Scientist: This site on holo-[acyl-carrier-protein] synthase from Actinomycetota mixes greasy side chains with acidic and basic ones. How can a nanobody cover the first kind without stranding the second away from water?

The target sequence is MIRGIGVDAVDIERFRTSLGRTPSMRGRLFTEQELADVAEQVDQVRSLAARFAAREAVMKAMGLGLGAFGFHEVWVSRSTSGAPLLHVTGRAAELAVDRGITSWHLSLTHTDLVAIAYVVAE

The starting nanobody, numbered sequentially along its chain, is EVQLVESGGGLVQPGGSLRLSCAASGFTDFFIYTAWFRQAPGKEREGVSGISVFSGSTYYADSVKGRFTISSDNAKNTVYLQMNSLRPEDTAVYYCARTPNIGTSLVNPDEWDYWGKGTLVTVSS

In silico complex, binder last:
Amino acid sequence: MIRGIGVDAVDIERFRTSLGRTPSMRGRLFTEQELADVAEQVDQVRSLAARFAAREAVMKAMGLGLGAFGFHEVWVSRSTSGAPLLHVTGRAAELAVDRGITSWHLSLTHTDLVAIAYVVAE
Amino acid sequence: EVQLVESGGGLVQPGGSLRLSCAASGFTDFFIYTAWFRQAPGKEREGVSGISVFSGSTYYADSVKGRFTISSDNAKNTVYLQMNSLRPEDTAVYYCARTPNIGTSLVNPDEWDYWGKGTLVTVSS
């Protein structure tokens, strides 16, 4: 049974500008695994923007307010096939259990302008 | 110096509307959320609405959903709160707040770093 759906779109150039001005934000927003997963890309910002959007999509899927959980508690890995996999841990996982959520589905995409994350909670 | 300045408060009859503005100065582009809080006489400060800097995604307290709308004008570094169908219980001092922090919550004002001085909204006959 679908417990929630969340979608979020992030302005890539606004995100790029902010990361460039404040490099410490990379580690504050993203896990070491996420940073490693994008490290060889020519333009990492599109992929990082999509991963940030995934966090906001998770908040929306659970109907949560701002800052209900930390950004390292929700993160994205790549499967062996390259597909994105969503990880929900810590406080975010507790909130998910309280809502009867047992599994997560994630899709990511981007254009030149926006990065999009789509999340289904079951 | 970092400043947040609210404006647009006033006296309005029940059912009326007001639009609040929060103008920011002295900030870098280094923040993730801007939010509105309010504090009624004798009550704790509570979160009303928030907006994500990067996505424009909006968030609302249940008590104001459908009546209040948050928006931003990034070129003017200003966030707005359109308040419609106002009720006497909406009477409060309204504050805008900003945070660069991860894990910030509308329900916990202690997690917000920068605050304006507030603007009074009074809803009465």

Colleague: Its CDR2 lies against a strand and neighboring helices, with CDR1 and CDR3 alongside. All structures and binding effects here are model predictions, not experimental findings.

Scientist: The first trial pairs F54K with I102F. In CDR2, F54 packs against target R14, F15, S18 and F52 and makes a backbone hydrogen bond with D11. In CDR3, I102 touches target R28, L29, G70 and F71.

Colleague: The pair is predicted to be very harmful, and no reliable pose emerges. Burying lysine's charge in a greasy pocket is a plausible cause, though the bulkier F102 may contribute.

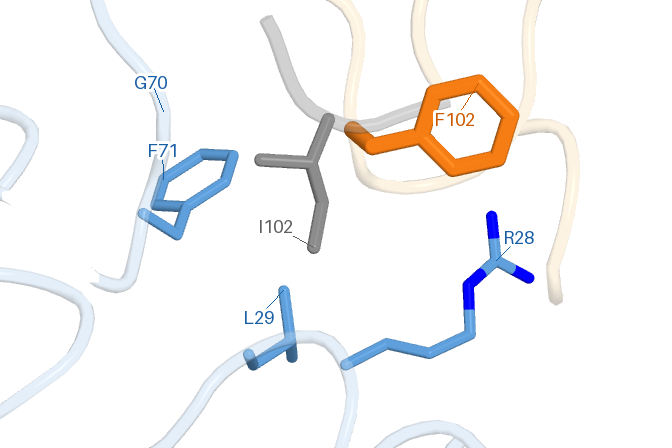
I102F laid onto the earlier pose near target R28, L29, G70 and F71, with the old side chain gray, the new one orange and target residues blue. The close-ups each come from a single predicted structure, whose polar contacts are dashed; the description keeps to bonds found in a majority of the models.

Scientist: What about G50L with Y59F in CDR2? G50 grazes target L66, while Y59 rests on target G65 and L66.

Colleague: The modelled interaction gets much stronger, making this the running best. Binder L50 and V107 now pack on target L66, and F59 meets target M59 and K60. Although binder Y33 loses L66 and T104 loses its bond to target G67, better hydrophobic coverage probably compensates.

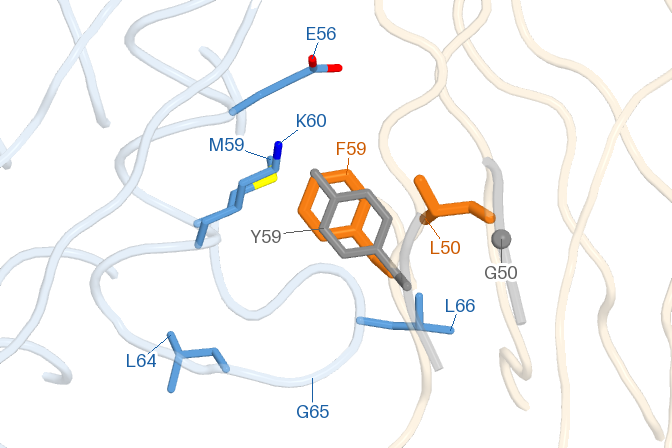
Y59F and G50L with target E56, M59, K60, L64, G65 and L66.

Scientist: In CDR3, P100 only brushes target R28. What does P100T do?

Colleague: It is predicted to be harmless, with no real gain, so the running best stays. T100 forms a backbone hydrogen bond to R28, and binder I32 reaches target M25. These contacts don't explain the lack of change.

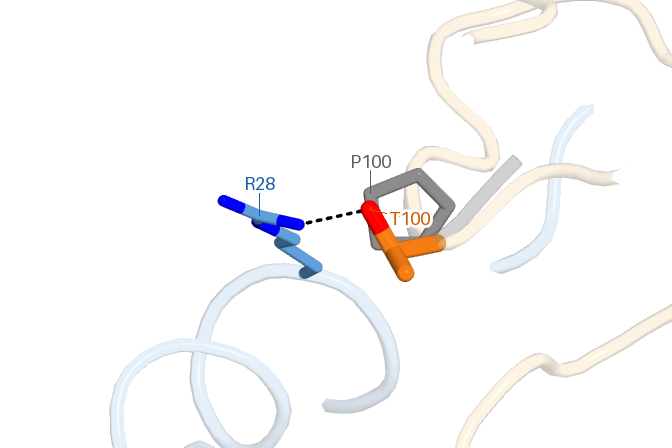
P100T beside target R28.

Scientist: And F59Y, restoring the hydroxyl to the ring that packs on target M59 and K60?

Colleague: That is expected to hurt, so F59 stays. Tyrosine makes only glancing contacts, suggesting that its hydroxyl keeps the ring from settling. This isolates a benefit from phenylalanine, while L50's own share remains unknown.

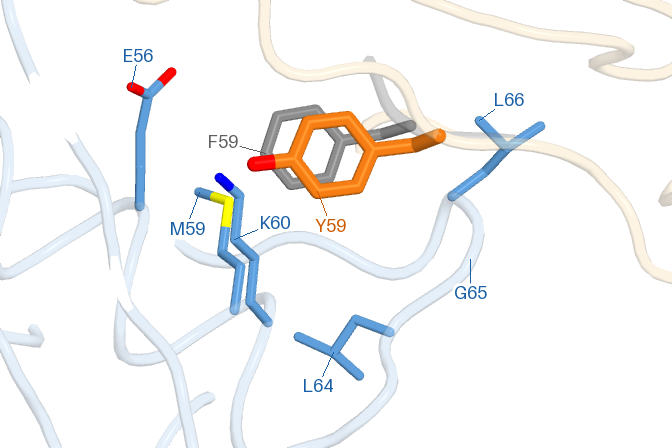
F59Y with target E56, M59, K60, L64, G65 and L66.

Scientist: Binder S52 hydrogen-bonds to target E56. How does S52I fare?

Colleague: It is predicted to destabilize the complex severely, leaving no trustworthy pose. Isoleucine probably crowds the carboxylate while depriving it of a hydrogen-bond donor.

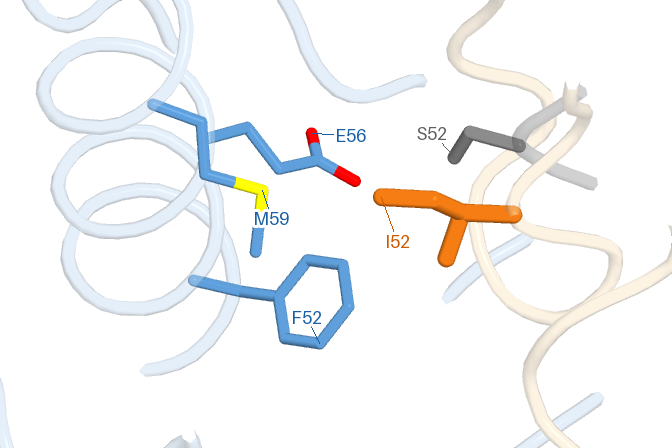
S52I near target F52, E56 and M59.

Scientist: Take F59W, N101Q and I102N together. F59 contacts target M59 and K60, N101 skims target R28, and I102 lies against target L29 and F71.

Colleague: The modelled interaction gets weaker. W59 moves to target G65, Q101 still skims R28, and N102 touches G70 and F71 but misses L29. Binder D29 gains a salt bridge to R28, yet the lost hydrophobic packing may matter more.

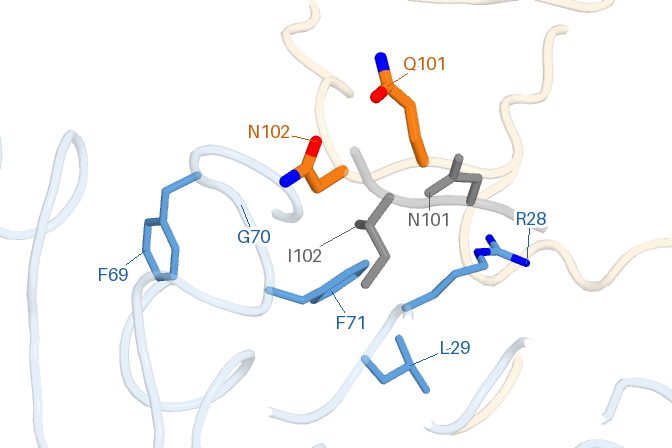
I102N and N101Q with target R28, L29, F69, G70 and F71.

Scientist: Suppose F54S alone replaces the ring nestled among target R14, F15, S18 and F52.

Colleague: Expect it to hurt badly. Serine keeps the backbone bond to target D11 but loses the side-chain packing. That pocket apparently needs nonpolar filling, which a backbone bond cannot replace.

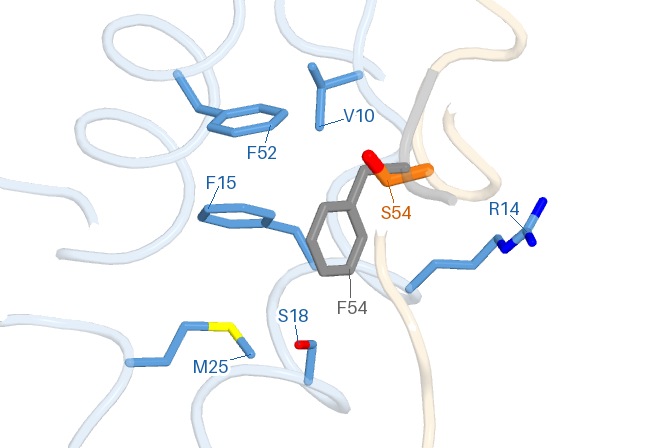
F54S with target V10, R14, F15, S18, M25 and F52.

Scientist: What of F54Y with S57Y? F54 fills that same pocket, and binder S57 hydrogen-bonds to target D8 and K60.

Colleague: Together they are predicted to be very harmful. Y54 keeps its packing and adds a hydrogen bond to target S18. Y57 bonds to the backbone of target L64, but gives up the serine's bonds and occupies M59 and K60, which binder F59 loses. That displacement is a likely cost, though Y54 isn't cleared.

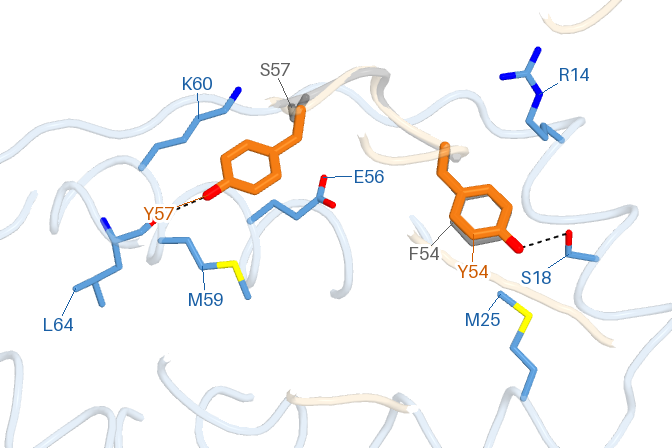
F54Y and S57Y with target R14, S18, M25, E56, M59, K60 and L64.

Scientist: Now L50E and F59L, where L50 covers target L66 and F59 leans on target M59 and K60?

Colleague: The modelled interaction becomes far weaker. E50 bonds to the backbone of L66, and L59 slides to target G65 and L66. The pose shifts, breaking binder F54's bond with target D11. A charge beside leucine and the missing ring could both unsettle CDR2.

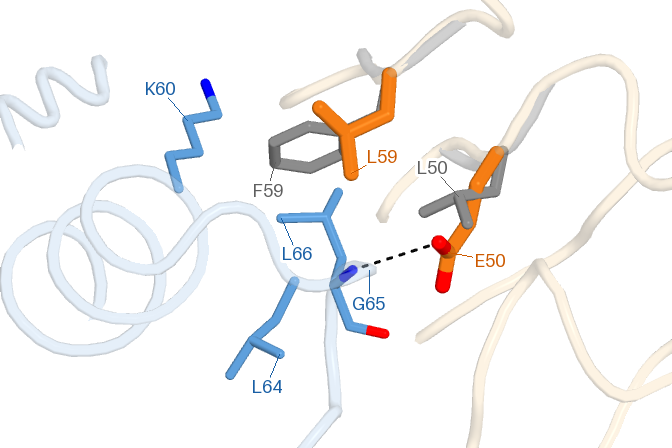
F59L and L50E, with the old binder laid onto the new pose, near target K60, L64, G65 and L66.

Scientist: Consider S55E with F59Y. Binder S55 touches target V10 and bonds to E56, while F59 packs on target M59 and K60.

Colleague: They are expected to hurt greatly, and no dependable pose is found. F59Y was already unfavorable alone, and glutamate probably adds repulsion near target D8 and E56.

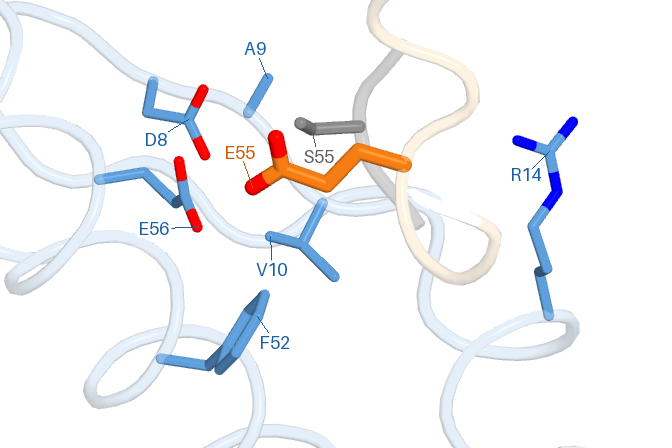
S55E with target D8, A9, V10, R14, F52 and E56.

Scientist: How about F54V and I102D? F54 sits in the pocket by target F15 and F52, and I102 contacts target L29 and F71.

Colleague: This combination is predicted to destabilize the complex sharply. The pose shifts, and V54 keeps only F15 and S18, losing the bond to target D11. D102 forms a salt bridge with target R28 but leaves L29. Charge may suit that greasy patch poorly, but the trial cannot separate the mutations.

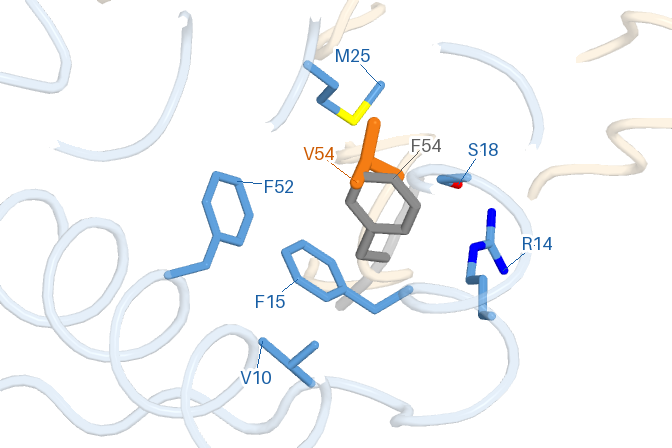
F54V with target V10, R14, F15, S18, M25 and F52.

Scientist: S52N, S55T and S57A come together. Binder S52 and S55 bond to target E56, and S57 to target D8 and K60.

Colleague: The set is predicted to be highly harmful, with no credible pose. The mutations look mild, but asparagine and threonine add bulk and alanine removes a hydroxyl. This polar network may depend on precise geometry.

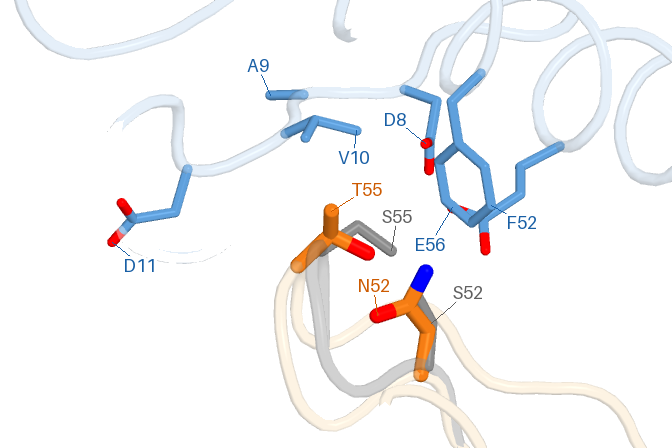
S55T and S52N laid onto the earlier pose, near target D8, A9, V10, D11, F52 and E56.

Scientist: And Y33L with S57R? In CDR1, Y33 bonds to target E56 and packs on F71, while S57 links target D8 and K60.

Colleague: They are expected to hurt severely, and the binder has no reliable placement. Leucine cannot donate to E56, and arginine, though attracted to D8, may be too long and too near K60.

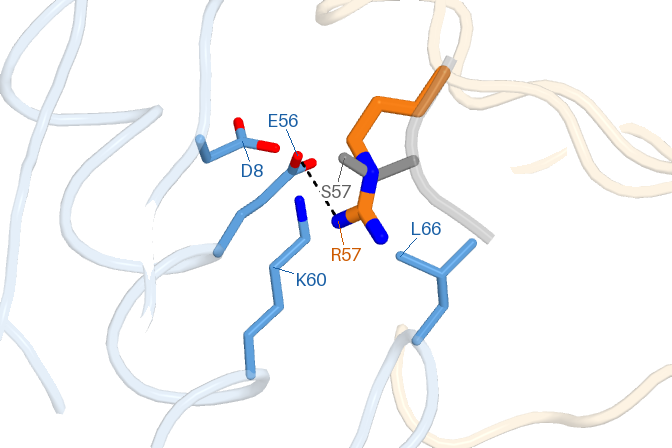
S57R with target D8, E56, K60 and L66.

Scientist: F30G removes a CDR1 ring that packs on target T22. What happens?

Colleague: It is predicted to be helpful and becomes the running best. G30 makes a backbone hydrogen bond to T22. Binder I32 gains target M25, F54 gains target V10, and D113 forms a salt bridge with target R28. Shedding the ring may let the loop settle closer.

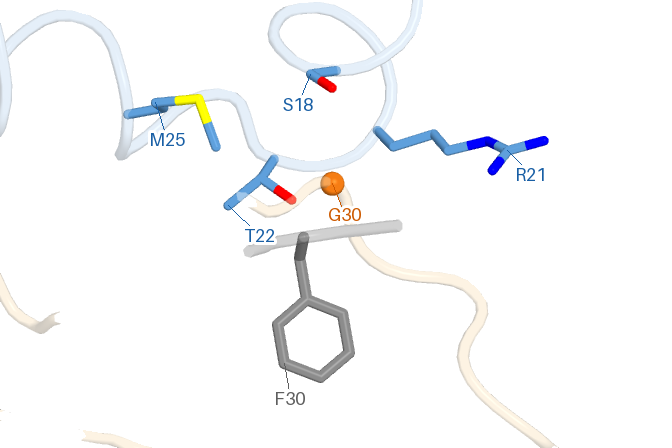
F30G with target S18, R21, T22 and M25.

Scientist: What about V53L, F54V and P100T? V53 grazes target R14, F54 fills its pocket, and P100 now has a backbone bond to target R28.

Colleague: They are predicted to stabilize the complex, giving a new running best. L53 still only grazes R14. V54 packs on target V10, R14, F15 and F52 and keeps the D11 bond, while T100 adds packing on target T22. CDR1 rearranges, with G30 bonding to target S18 instead of T22, and D29 and F31 meeting target R21. No single mutation earns the credit, but valine evidently can serve at 54 in this setting.

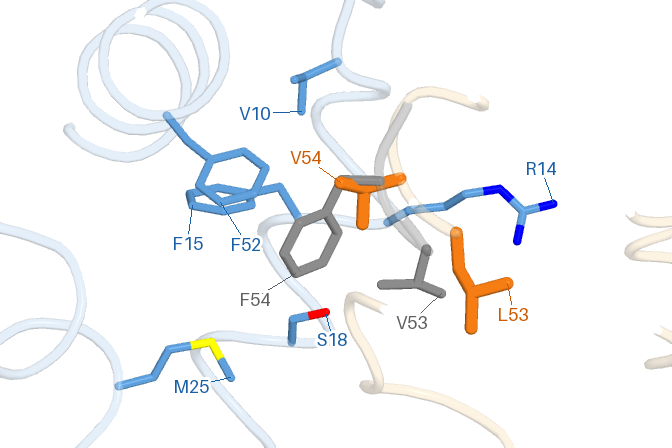
F54V and V53L with target V10, R14, F15, S18, M25 and F52.

Scientist: Take I32F with S55E. Binder I32 packs on target F15, S18, M25 and F52, and S55 contacts target V10 and E56.

Colleague: The modelled interaction gets much weaker, without a convincing pose. Glutamate again faces acidic neighbors, and phenylalanine may overfill the space that isoleucine occupies.

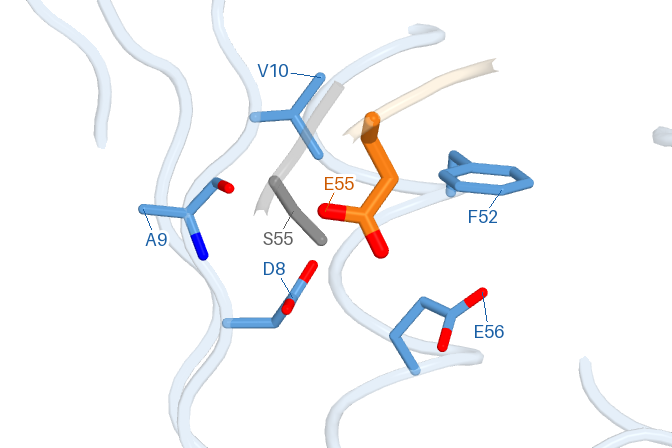
S55E near target D8, A9, V10, F52 and E56.

Scientist: What of S52K and L106P? Binder S52 bonds to target E56, and L106 in CDR3 packs on target F71.

Colleague: Both together are predicted to be very harmful, and the pose is unresolved. Lysine complements E56 in charge but probably lacks room, consistent with the other larger residues tried there. Proline could also distort CDR3.

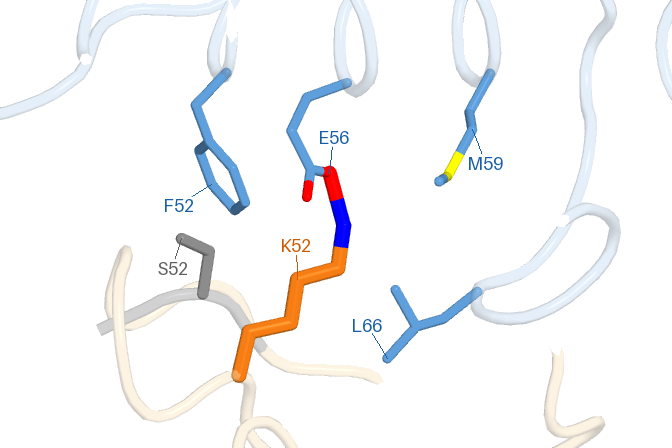
S52K with target F52, E56, M59 and L66.

Scientist: And F31I with S55W? Binder F31 rests on target R21, while S55 sits against target V10 and E56.

Colleague: They are expected to hurt a great deal, with no believable pose. Tryptophan is probably too large for the serine's niche, and isoleucine gives up an aromatic face against arginine.

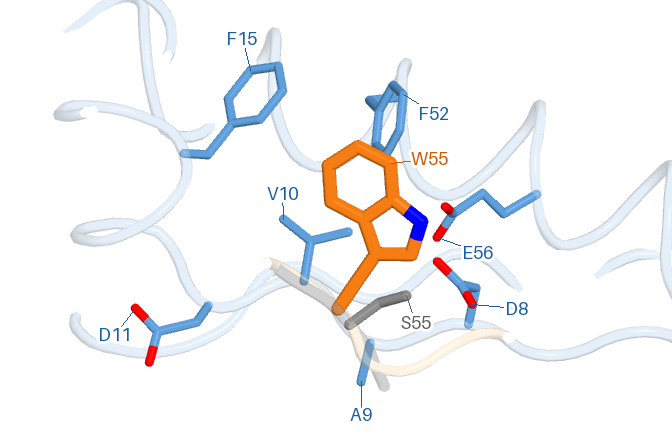
S55W laid onto the earlier pose, near target D8, A9, V10, D11, F15, F52 and E56.

Scientist: Which design comes out best overall?

Colleague: The one carrying F30G, G50L, V53L, F54V, Y59F and P100T. Its interface is confidently modelled, and it is predicted to bind far better than the start.

Its sequence is EVQLVESGGGLVQPGGSLRLSCAASGFTDGFIYTAWFRQAPGKEREGVSLISLVSGSTFYADSVKGRFTISSDNAKNTVYLQMNSLRPEDTAVYYCARTTNIGTSLVNPDEWDYWGKGTLVTVSS

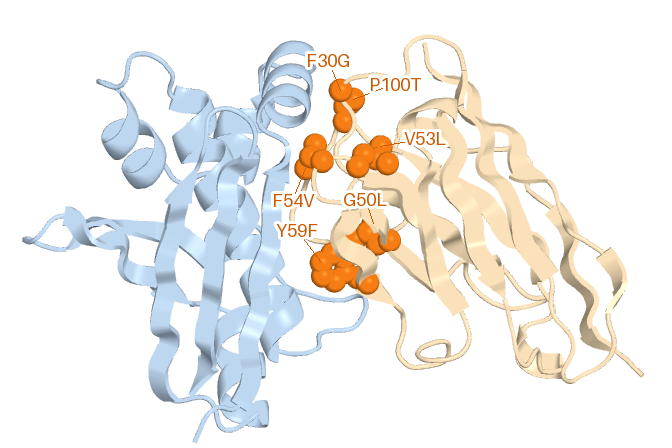
The final complex, with the target pale blue, the binder pale orange and side chains that differ from the start as orange spheres.

Scientist: So what does this target want from a binder?

Colleague: The predictions favor small hydroxyl residues facing its charges: binder S52 and S55, aided by Y33, at target E56, and S57 at target D8 and K60. The evidence is most direct for S52, since the others changed only in combination.

Around them, the favored side chains are nonpolar. Binder position 54 takes phenylalanine or, in the right setting, valine against target F15 and F52, with I32 alongside. Binder L50 covers target L66, F59 meets target M59, and I102 lies on target L29 and F71. Glycine at binder position 30 appears to let CDR1 approach closely.

The predictions argue against enlarging those serines, adding acid near target D8 and E56, putting a hydroxyl on binder F59, and trading hydrophobic packing for polar contacts, even when a salt bridge forms.